Scientist: The target is a GrpB family protein from the Terrabacteria group, with this sequence: MPEFRPSDEGLDRAREILERERRRLAGVVDGELALTGASSLPGALTGGDVDLHLRVDASAYETTVSALRTLYDVVRPEIWTTTLATFGVEGEDVGIAVTPIGSEHERRFTGAWRRLASKPDLLEQYNHMKRMHQGGDEASSLAAKRSFFDRLYQR

The starting minibinder is: MELSSEEVRREARLANVFVFGLAAFYELELKRAIREHGPDSPEAKAARERLERYERAFRRLMERLR

Predicted structure:
């Protein structure tokens, strides 16, 4: 049963996870690792999972993906592209997405969360969608989230 | 390869912000490819295949979450 809470309540844990993974990647890849998703956005409702975004130079993308395969679980490789790869930290609800700096994936994804951060009525629409699916089934919740972001991106 | 129900749910939680909120990315890339290269171009065909692959992956995940 999903339980959504304001992201502020888990921020210390999310930051600790970010710093832990930064240390793990130090000396292995050159890139910028940051919190993303709802855990990066004050006031956004979240289920407690932590999302990290690794941005790397385009010339280093393939080498970075190869290195991360040795450190993390591969997540949904069937949807990867030359500009998107996704991983998970074993045993934790911590995800890492890798995109080349300047790619369309990088720009659209960061743009969506920046737009939510800057527009309080959009953030309220996001939180309203989350509240309407509090305690509902996971498939319905996921479909609603996809629909919200699909509408957001088509603008 | 088949994943357990718990693995599927964990995978959905981990990927849902990056993957399932980006369907519009694949649609806009297809529109751009058609506009810039034509609807029968190799670029438009490749963009169509990526969109279809994304949609299949989403449908499979939804089926497993039932």
């Amino acid at each position: 049963m999903p339980e959504f809470r304001p992201s502020d309540e888990g921020l210390d844990r999310a930051r600790e996870i970010l710093e832990r993974e930064r240390r793990r990647l130090a000396g292995v890849v050159d890139g910028e690792l940051a919190l993303t998703g709802a855990s990066s956005l004050p006031g956004a409702l979240t289920g407690g999972d932590v999302d990290l975004h690794l941005r790397v130079d385009a010339s280093a993308y393939e080498t970075t993906v190869s290195a991360l395969r040795t450190l993390y679980d591969v997540v949904r490789p069937e949807i990867w592209t030359t500009t998107l790869a996704t991983f998970g930290v074993e045993g934790e609800d911590v995800g890492i997405a890798v995109t080349p700096i300047g790619s369309e994936h990088e720009r659209r994804f960061t743009g969506a969360w920046r737009r939510l951060a800057s527009k309080p009525d959009l953030l309220e629409q996001y939180n309203h969608m989350k509240r309407m699916h509090q305690g509902g089934d996971e498939a319905s919740s996921l479909a609603a989230k996809r629909s919200f972001f699909d509408r957001l991106y088509q603008r | 390869m088949e994943l357990s129900s718990e693995e599927v749910r964990r995978e959905a939680r981990l990927a849902n912000v990056f993957v399932f909120g980006l369907a519009a990315f694949y649609e806009l890339e297809l529109k751009r490819a058609i506009r810039e290269h034509g609807p029968d171009s190799p670029e438009a065909k490749a963009a169509r295949e990526r969109l279809e692959r994304y949609e299949r992956a989403f449908r499979r995940l939804m089926e497993r979450l039932r």

All structures and effects on binding here come from a model's assessment of the interface, not from measurement.

The first trial is N16V. What happens when the binder's loop gives up Asn16, which rests against target Lys145?

Colleague: Predicted binding is greatly reduced, and the binder cannot be placed reliably. A polar side chain may suit the charged lysine better than a branched, nonpolar valine does. The starting sequence remains the working design.

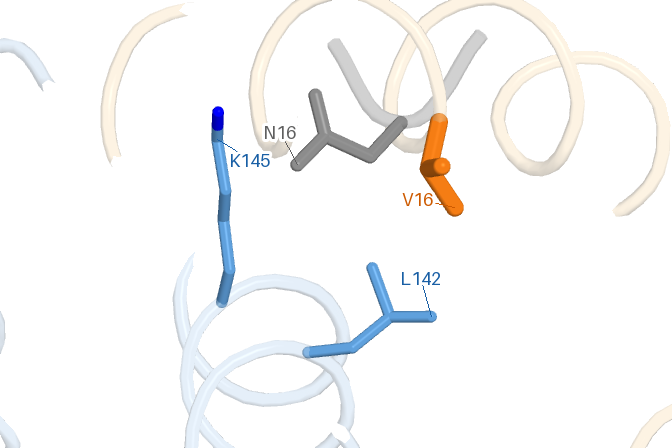
N16V is overlaid on the earlier pose near target Leu142 and Lys145, with the old side chain gray, the new one orange and target residues blue. Only one of the repeated predictions is pictured each time, with dashes for its possible hydrogen bonds; some don't hold up in repeat predictions, and the text doesn't count them.

Scientist: What about F18V? In the same binder loop, Phe18 touches target Ala97 and Phe109.

Colleague: Predicted binding is essentially unchanged, and the replacement is not kept. Val18 meets target Ile79 and Thr86 instead, while binder Phe20 gains target Trp113 and Phe149. That new packing may offset losing the ring.

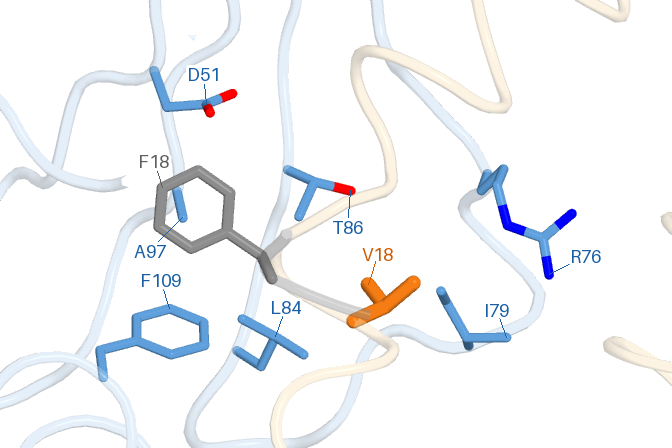
F18V is shown with target Ile79, Thr86, Ala97 and Phe109.

Scientist: Next is F20Y+R32D+M62F. The binder's loop residue Phe20 touches target Leu142, Arg32 in helix 2 grazes target Glu104, and Met62 in helix 3 meets target Ala139.

Colleague: This variant is far inferior by the score, with no dependable placement. Burying a hydroxyl, reversing a charge or adding a rigid ring could each be costly, but the trial cannot separate them.

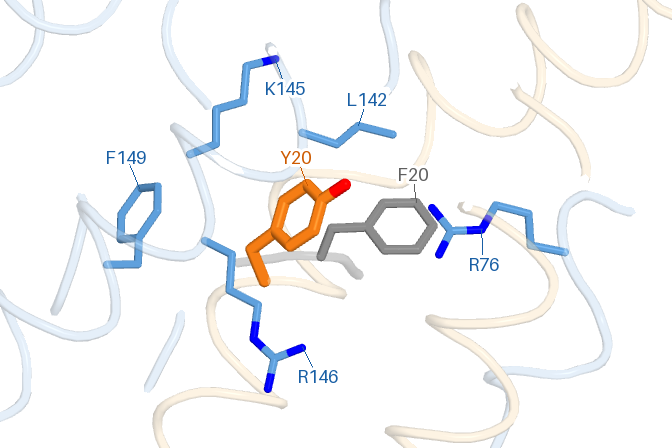
F20Y is shown with target Leu142, Lys145, Arg146 and Phe149.

Scientist: And L22K+E29D+E55V? In binder helix 2, Leu22 touches target His105 and Glu29 has no consistent partner. In helix 3, Glu55 forms a salt bridge with target Arg146.

Colleague: The set is predicted to be very harmful, leaving the binding arrangement uncertain. Charging a nonpolar contact and removing a salt bridge are both plausible causes.

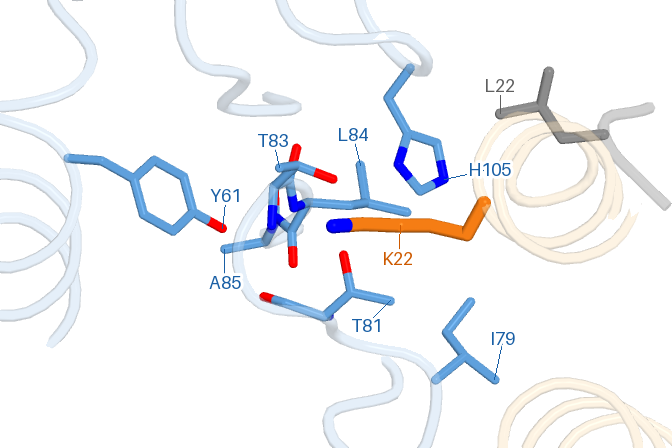
L22K is overlaid on the earlier pose near target Ile79, Leu84 and His105.

Scientist: How does F18L+A24P fare? Binder Phe18 lies against target Ala97 and Phe109. Ala24, early in binder helix 2, touches target Tyr153 and makes a backbone hydrogen bond to target Asp150.

Colleague: Predicted binding is improved, and this becomes the working design. Leu18 contacts target Arg76 and Ile79. Pro24 lacks the hydrogen bond but sits against target Asp150, Tyr153 and Gln154. Proline may add packing while steadying the start of the helix, though the gain belongs to the pair.

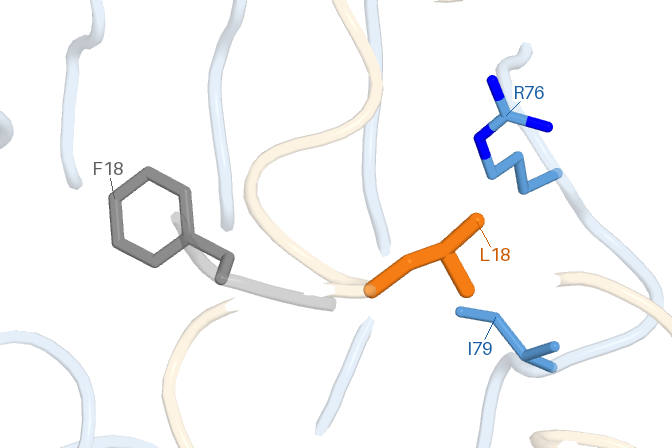
F18L is shown with target Arg76 and Ile79, the old binder overlaid on the new pose.

Scientist: Consider V17Q+L18Q+F25R. In the binder's loop, Val17 touches target Ile79, Leu84, Thr86 and Phe109, and Leu18 touches target Arg76 and Ile79. Phe25, in helix 2, meets target Glu104 and Arg108.

Colleague: Predicted binding is sharply reduced, and no trustworthy complex emerges. All three replacements make nonpolar side chains polar, which probably makes them harder to bury against a partly hydrophobic surface.

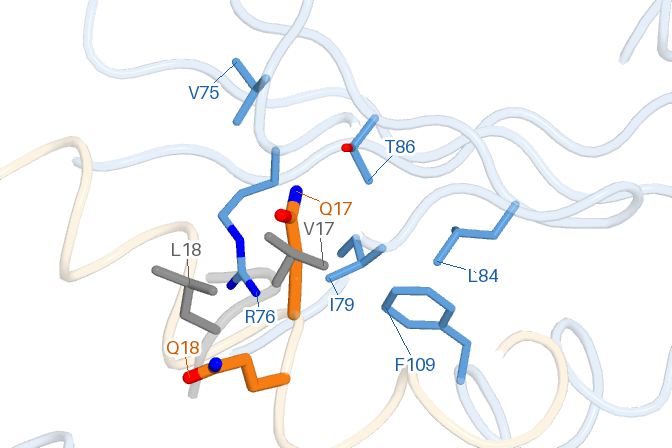
V17Q+L18Q is shown with target Arg76, Ile79, Leu84 and Phe109.

Scientist: What does F20E+P24A+L28E do? Binder Phe20 now lies among target Phe109, Trp113, Lys145 and Phe149. Binder Pro24 touches target Asp150, Tyr153 and Gln154, while Leu28, further along helix 2, makes no lasting contact.

Colleague: Together they are predicted to be harmless, but bring no gain and are not kept. Glu20 hydrogen-bonds to target Trp113 and forms a salt bridge with target Lys145, though it nears the target's negative Asp51. Ala24 retains only target Tyr153. The new polar bonds may balance the repulsion and lost packing.

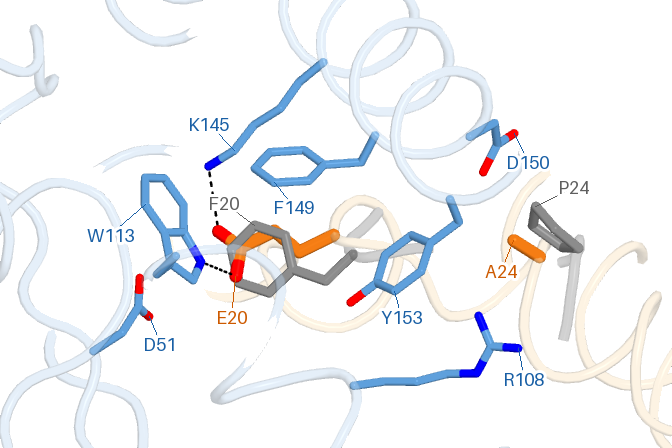
F20E+P24A is shown with target Asp51, Trp113, Lys145 and Tyr153.

Scientist: And F20M alone, replacing that same ring among target Phe109, Trp113, Lys145 and Phe149?

Colleague: It is superior by the score and joins the working design. Met20 keeps the aromatic partners but leaves the lysine. Elsewhere, binder Leu22 gains target Leu84, and binder Met62 gains target Ala143. A flexible, nonpolar methionine probably fits among the rings more easily than another ring does.

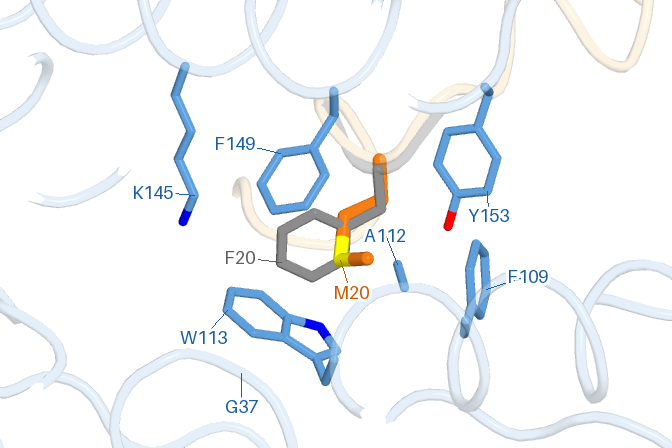
F20M is shown with target Phe109, Trp113, Lys145 and Phe149.

Scientist: Next comes R9E+N16L+V17I. Arg9, in binder helix 1, brushes target Glu138. Binder Asn16 now touches target Asp51 and hydrogen-bonds to target Lys145, and its neighbor Val17 meets target Leu84, Thr86 and Phe109.

Colleague: The result is far inferior by the score, and its position on the target is unresolved. Leucine cannot make asparagine's side-chain hydrogen bond, a possible cause that agrees with N16V. An acid near target Glu138 or extra bulk at binder position 17 could also contribute.

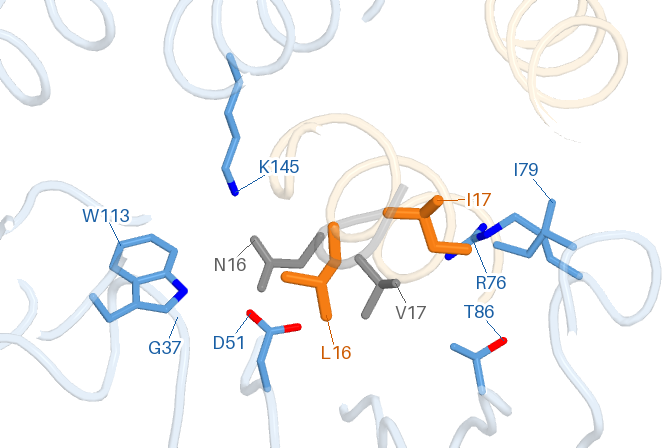
N16L+V17I is overlaid on the earlier pose near target Asp51, Thr86 and Lys145.

Scientist: What about V17Y+L22A? Both binder residues touch target Leu84 and Phe109, and Val17 also reaches target Thr86.

Colleague: This pair is predicted to be very harmful. Tyr17 hydrogen-bonds to the backbone of target Leu52 and contacts target Thr86, Ala97 and Phe109, but Ala22 has no stable partner. The new bond may not repay the lost leucine packing, or tyrosine may be too bulky.

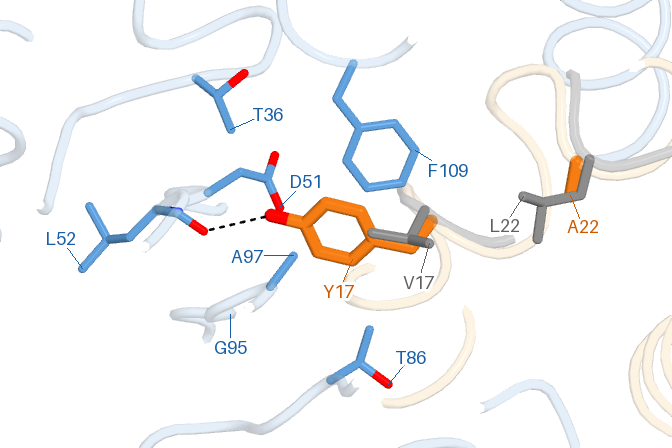
V17Y+L22A is shown with target Leu52, Thr86, Ala97 and Phe109.

Scientist: Take F25W+F58K. Binder Phe25 lies along target Glu104, His105 and Arg108, and Phe58, in helix 3, covers target Leu142 and Arg146.

Colleague: Predicted binding is greatly reduced, with no reliable structure to inspect. Tryptophan might crowd its site, while lysine would trade aromatic packing for a positive charge beside the target's Arg146.

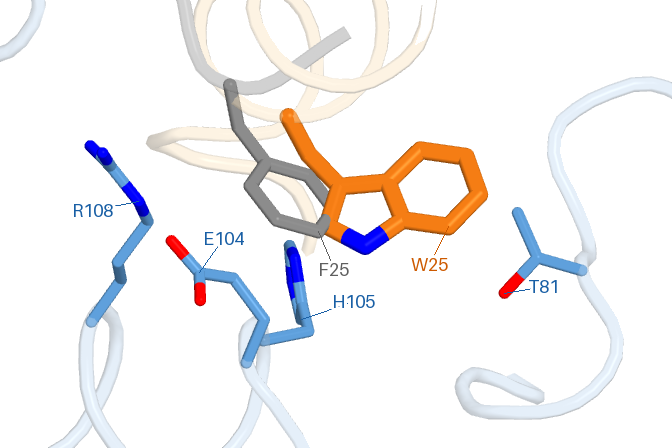
F25W is shown with target Thr81, Glu104, His105 and Arg108.

Scientist: How about E55P+L61F, both in binder helix 3? Glu55 pairs with target Arg146, and Leu61 touches target Leu142.

Colleague: By the score it is far inferior, and the model finds no convincing placement. Proline removes the charge needed for the salt bridge and, within a helix, may disrupt the backbone. The larger ring at position 61 could share the blame.

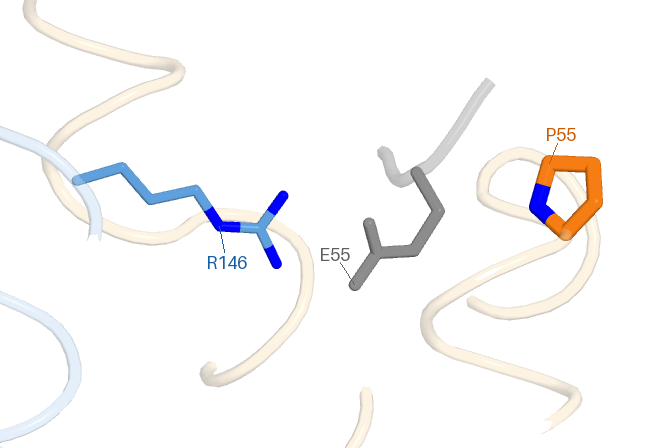
E55P is overlaid on the earlier pose beside target Arg146.

Scientist: And G21E+F58W? In the binder's loop, Gly21 makes a backbone hydrogen bond to target Arg108. Binder Phe58 rests on target Leu142 and Arg146.

Colleague: Predicted binding is strongly reduced. Glu21 touches target Phe109 and hydrogen-bonds to target Trp113, while Trp58 keeps the old partners and adds target Ala143. However, binder Val17, Pro24 and Tyr54 lose target Phe109, Gln154 and Arg146, respectively. Adding a side chain in place of glycine may shift the loop, although the tryptophan could also displace the binder.

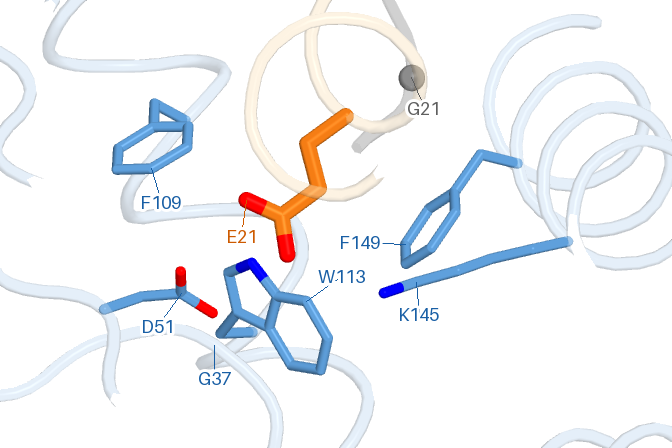
G21E is shown with target Phe109, Trp113 and Phe149, the old binder overlaid on the new pose.

Scientist: What happens with R13K+N16W+V19E? Arg13, in binder helix 1, forms a salt bridge with target Asp93. In the loop, Asn16 engages target Asp51 and Lys145, and Val19 touches target Leu142, Lys145 and Arg146.

Colleague: The combination is predicted to be highly harmful, and its contacts are too uncertain to read. Tryptophan may be too large for asparagine's polar site, but the other replacements cannot be excluded.

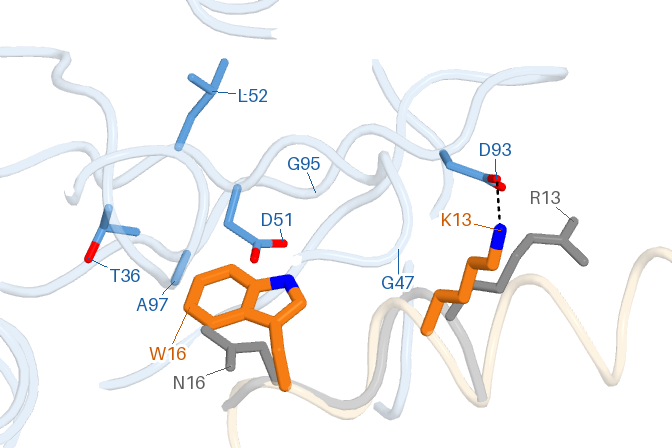
R13K+N16W is shown with target Gly47, Asp51 and Asp93.

Scientist: Next is L14I+R50S+M62Y. Leu14, in binder helix 1, touches target Asp93 and Val94. In helix 3, Arg50 meets target Thr81, and Met62 meets target Ala139, Leu142 and Ala143.

Colleague: The set is predicted to be helpful, and all three enter the working design. Ile14 adds target Gly95, Ser50 has no regular contact, and Tyr62 lies over target Ala139 and Ala143. Binder Arg9 gains a salt bridge with target Glu138, and binder Glu11 settles against target Val75 and Arg76. Helix 1 may be better seated, though no single replacement can be credited.

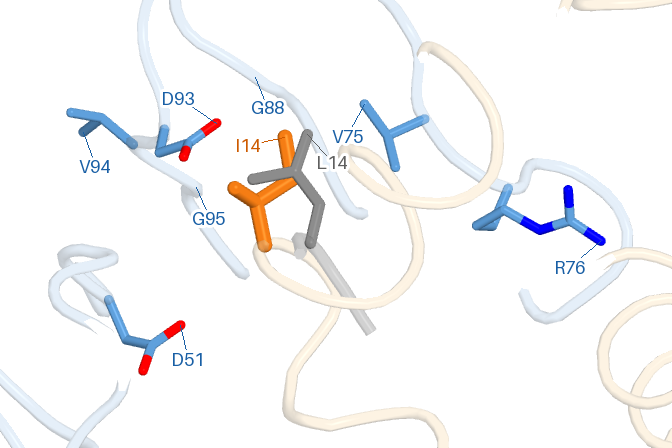
L14I is shown with target Val75, Asp93, Val94 and Gly95.

Scientist: What about N16I+V19E? Binder Asn16 still touches target Asp51 and hydrogen-bonds to target Lys145, while binder Val19 meets target Leu142, Lys145 and Arg146.

Colleague: It is inferior by the score and is not kept. Ile16 contacts target Asp51 and Phe109 without the hydrogen bond. Glu19 bonds to target Trp113 and Lys145 but approaches the like-charged Asp51, and binder Glu11 loses its salt bridge to target Arg76. Those costs probably outweigh the new bonds.

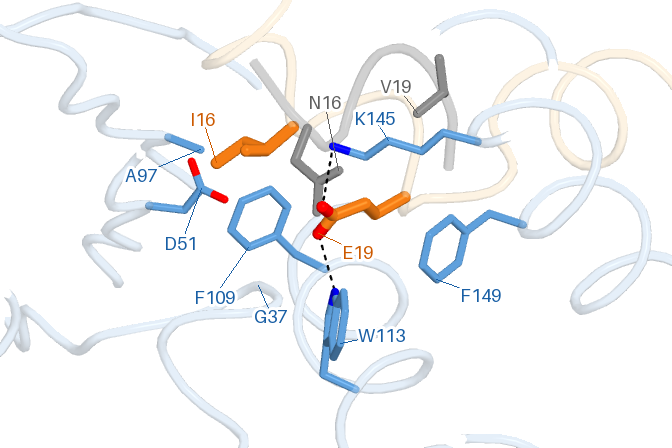
N16I+V19E is shown with target Asp51, Phe109, Trp113 and Lys145, the old binder overlaid on the new pose.

Scientist: Which design is best overall?

Colleague: The one carrying L14I+F18L+F20M+A24P+R50S+M62Y. Its predicted binding is greatly improved over the start, and its interface is modelled with confidence. Its sequence is: MELSSEEVRREARIANVLVMGLAPFYELELKRAIREHGPDSPEAKAARESLERYERAFRRLYERLR

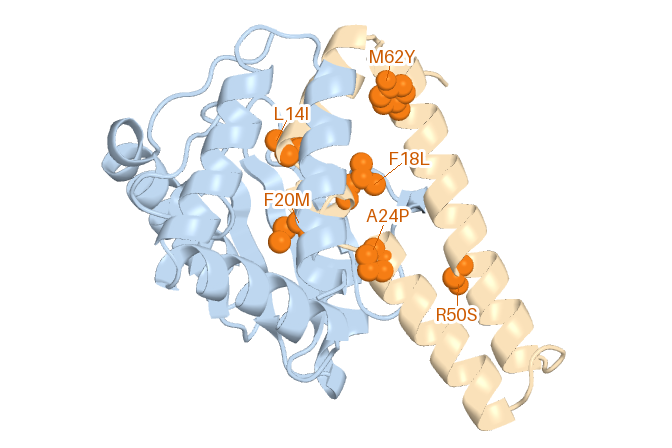
The final complex shows the target in pale blue and the binder in pale orange, with side chains that differ from the start as orange spheres.

Scientist: So what does this target want from a binder?

Colleague: The predictions favor a mostly nonpolar central stretch. Binder Val17 and Leu22 cover target Leu84 and Phe109, binder Leu18 meets target Ile79, and the binder's flexible Met20 fits among target Phe109, Trp113 and Phe149. The polar exception is binder Asn16, bonded to target Lys145. Every variant replacing it is inferior by the score, although only N16V isolates the effect.

In helix 2, the favored binder has Pro24 against target Tyr153 and Phe25 beside target His105. In helix 3, its large Phe58, Leu61 and Tyr62 cover the target helix around Leu142. Binder Arg9, Arg10, Glu11, Arg13 and Glu55 supply opposite charges for target Glu138, Asp73, Arg76, Asp93 and Arg146, respectively.

The predictions argue most clearly against a hydrophobic side chain at binder position 16. More tentatively, since those replacements come in groups, they disfavor enlarging the binder's Val17 or Gly21, putting an acid at 19, shrinking or charging Leu22, replacing Phe25 or Phe58, and giving up Glu55. Extra hydrogen bonds do not ensure better predicted binding when existing packing is lost.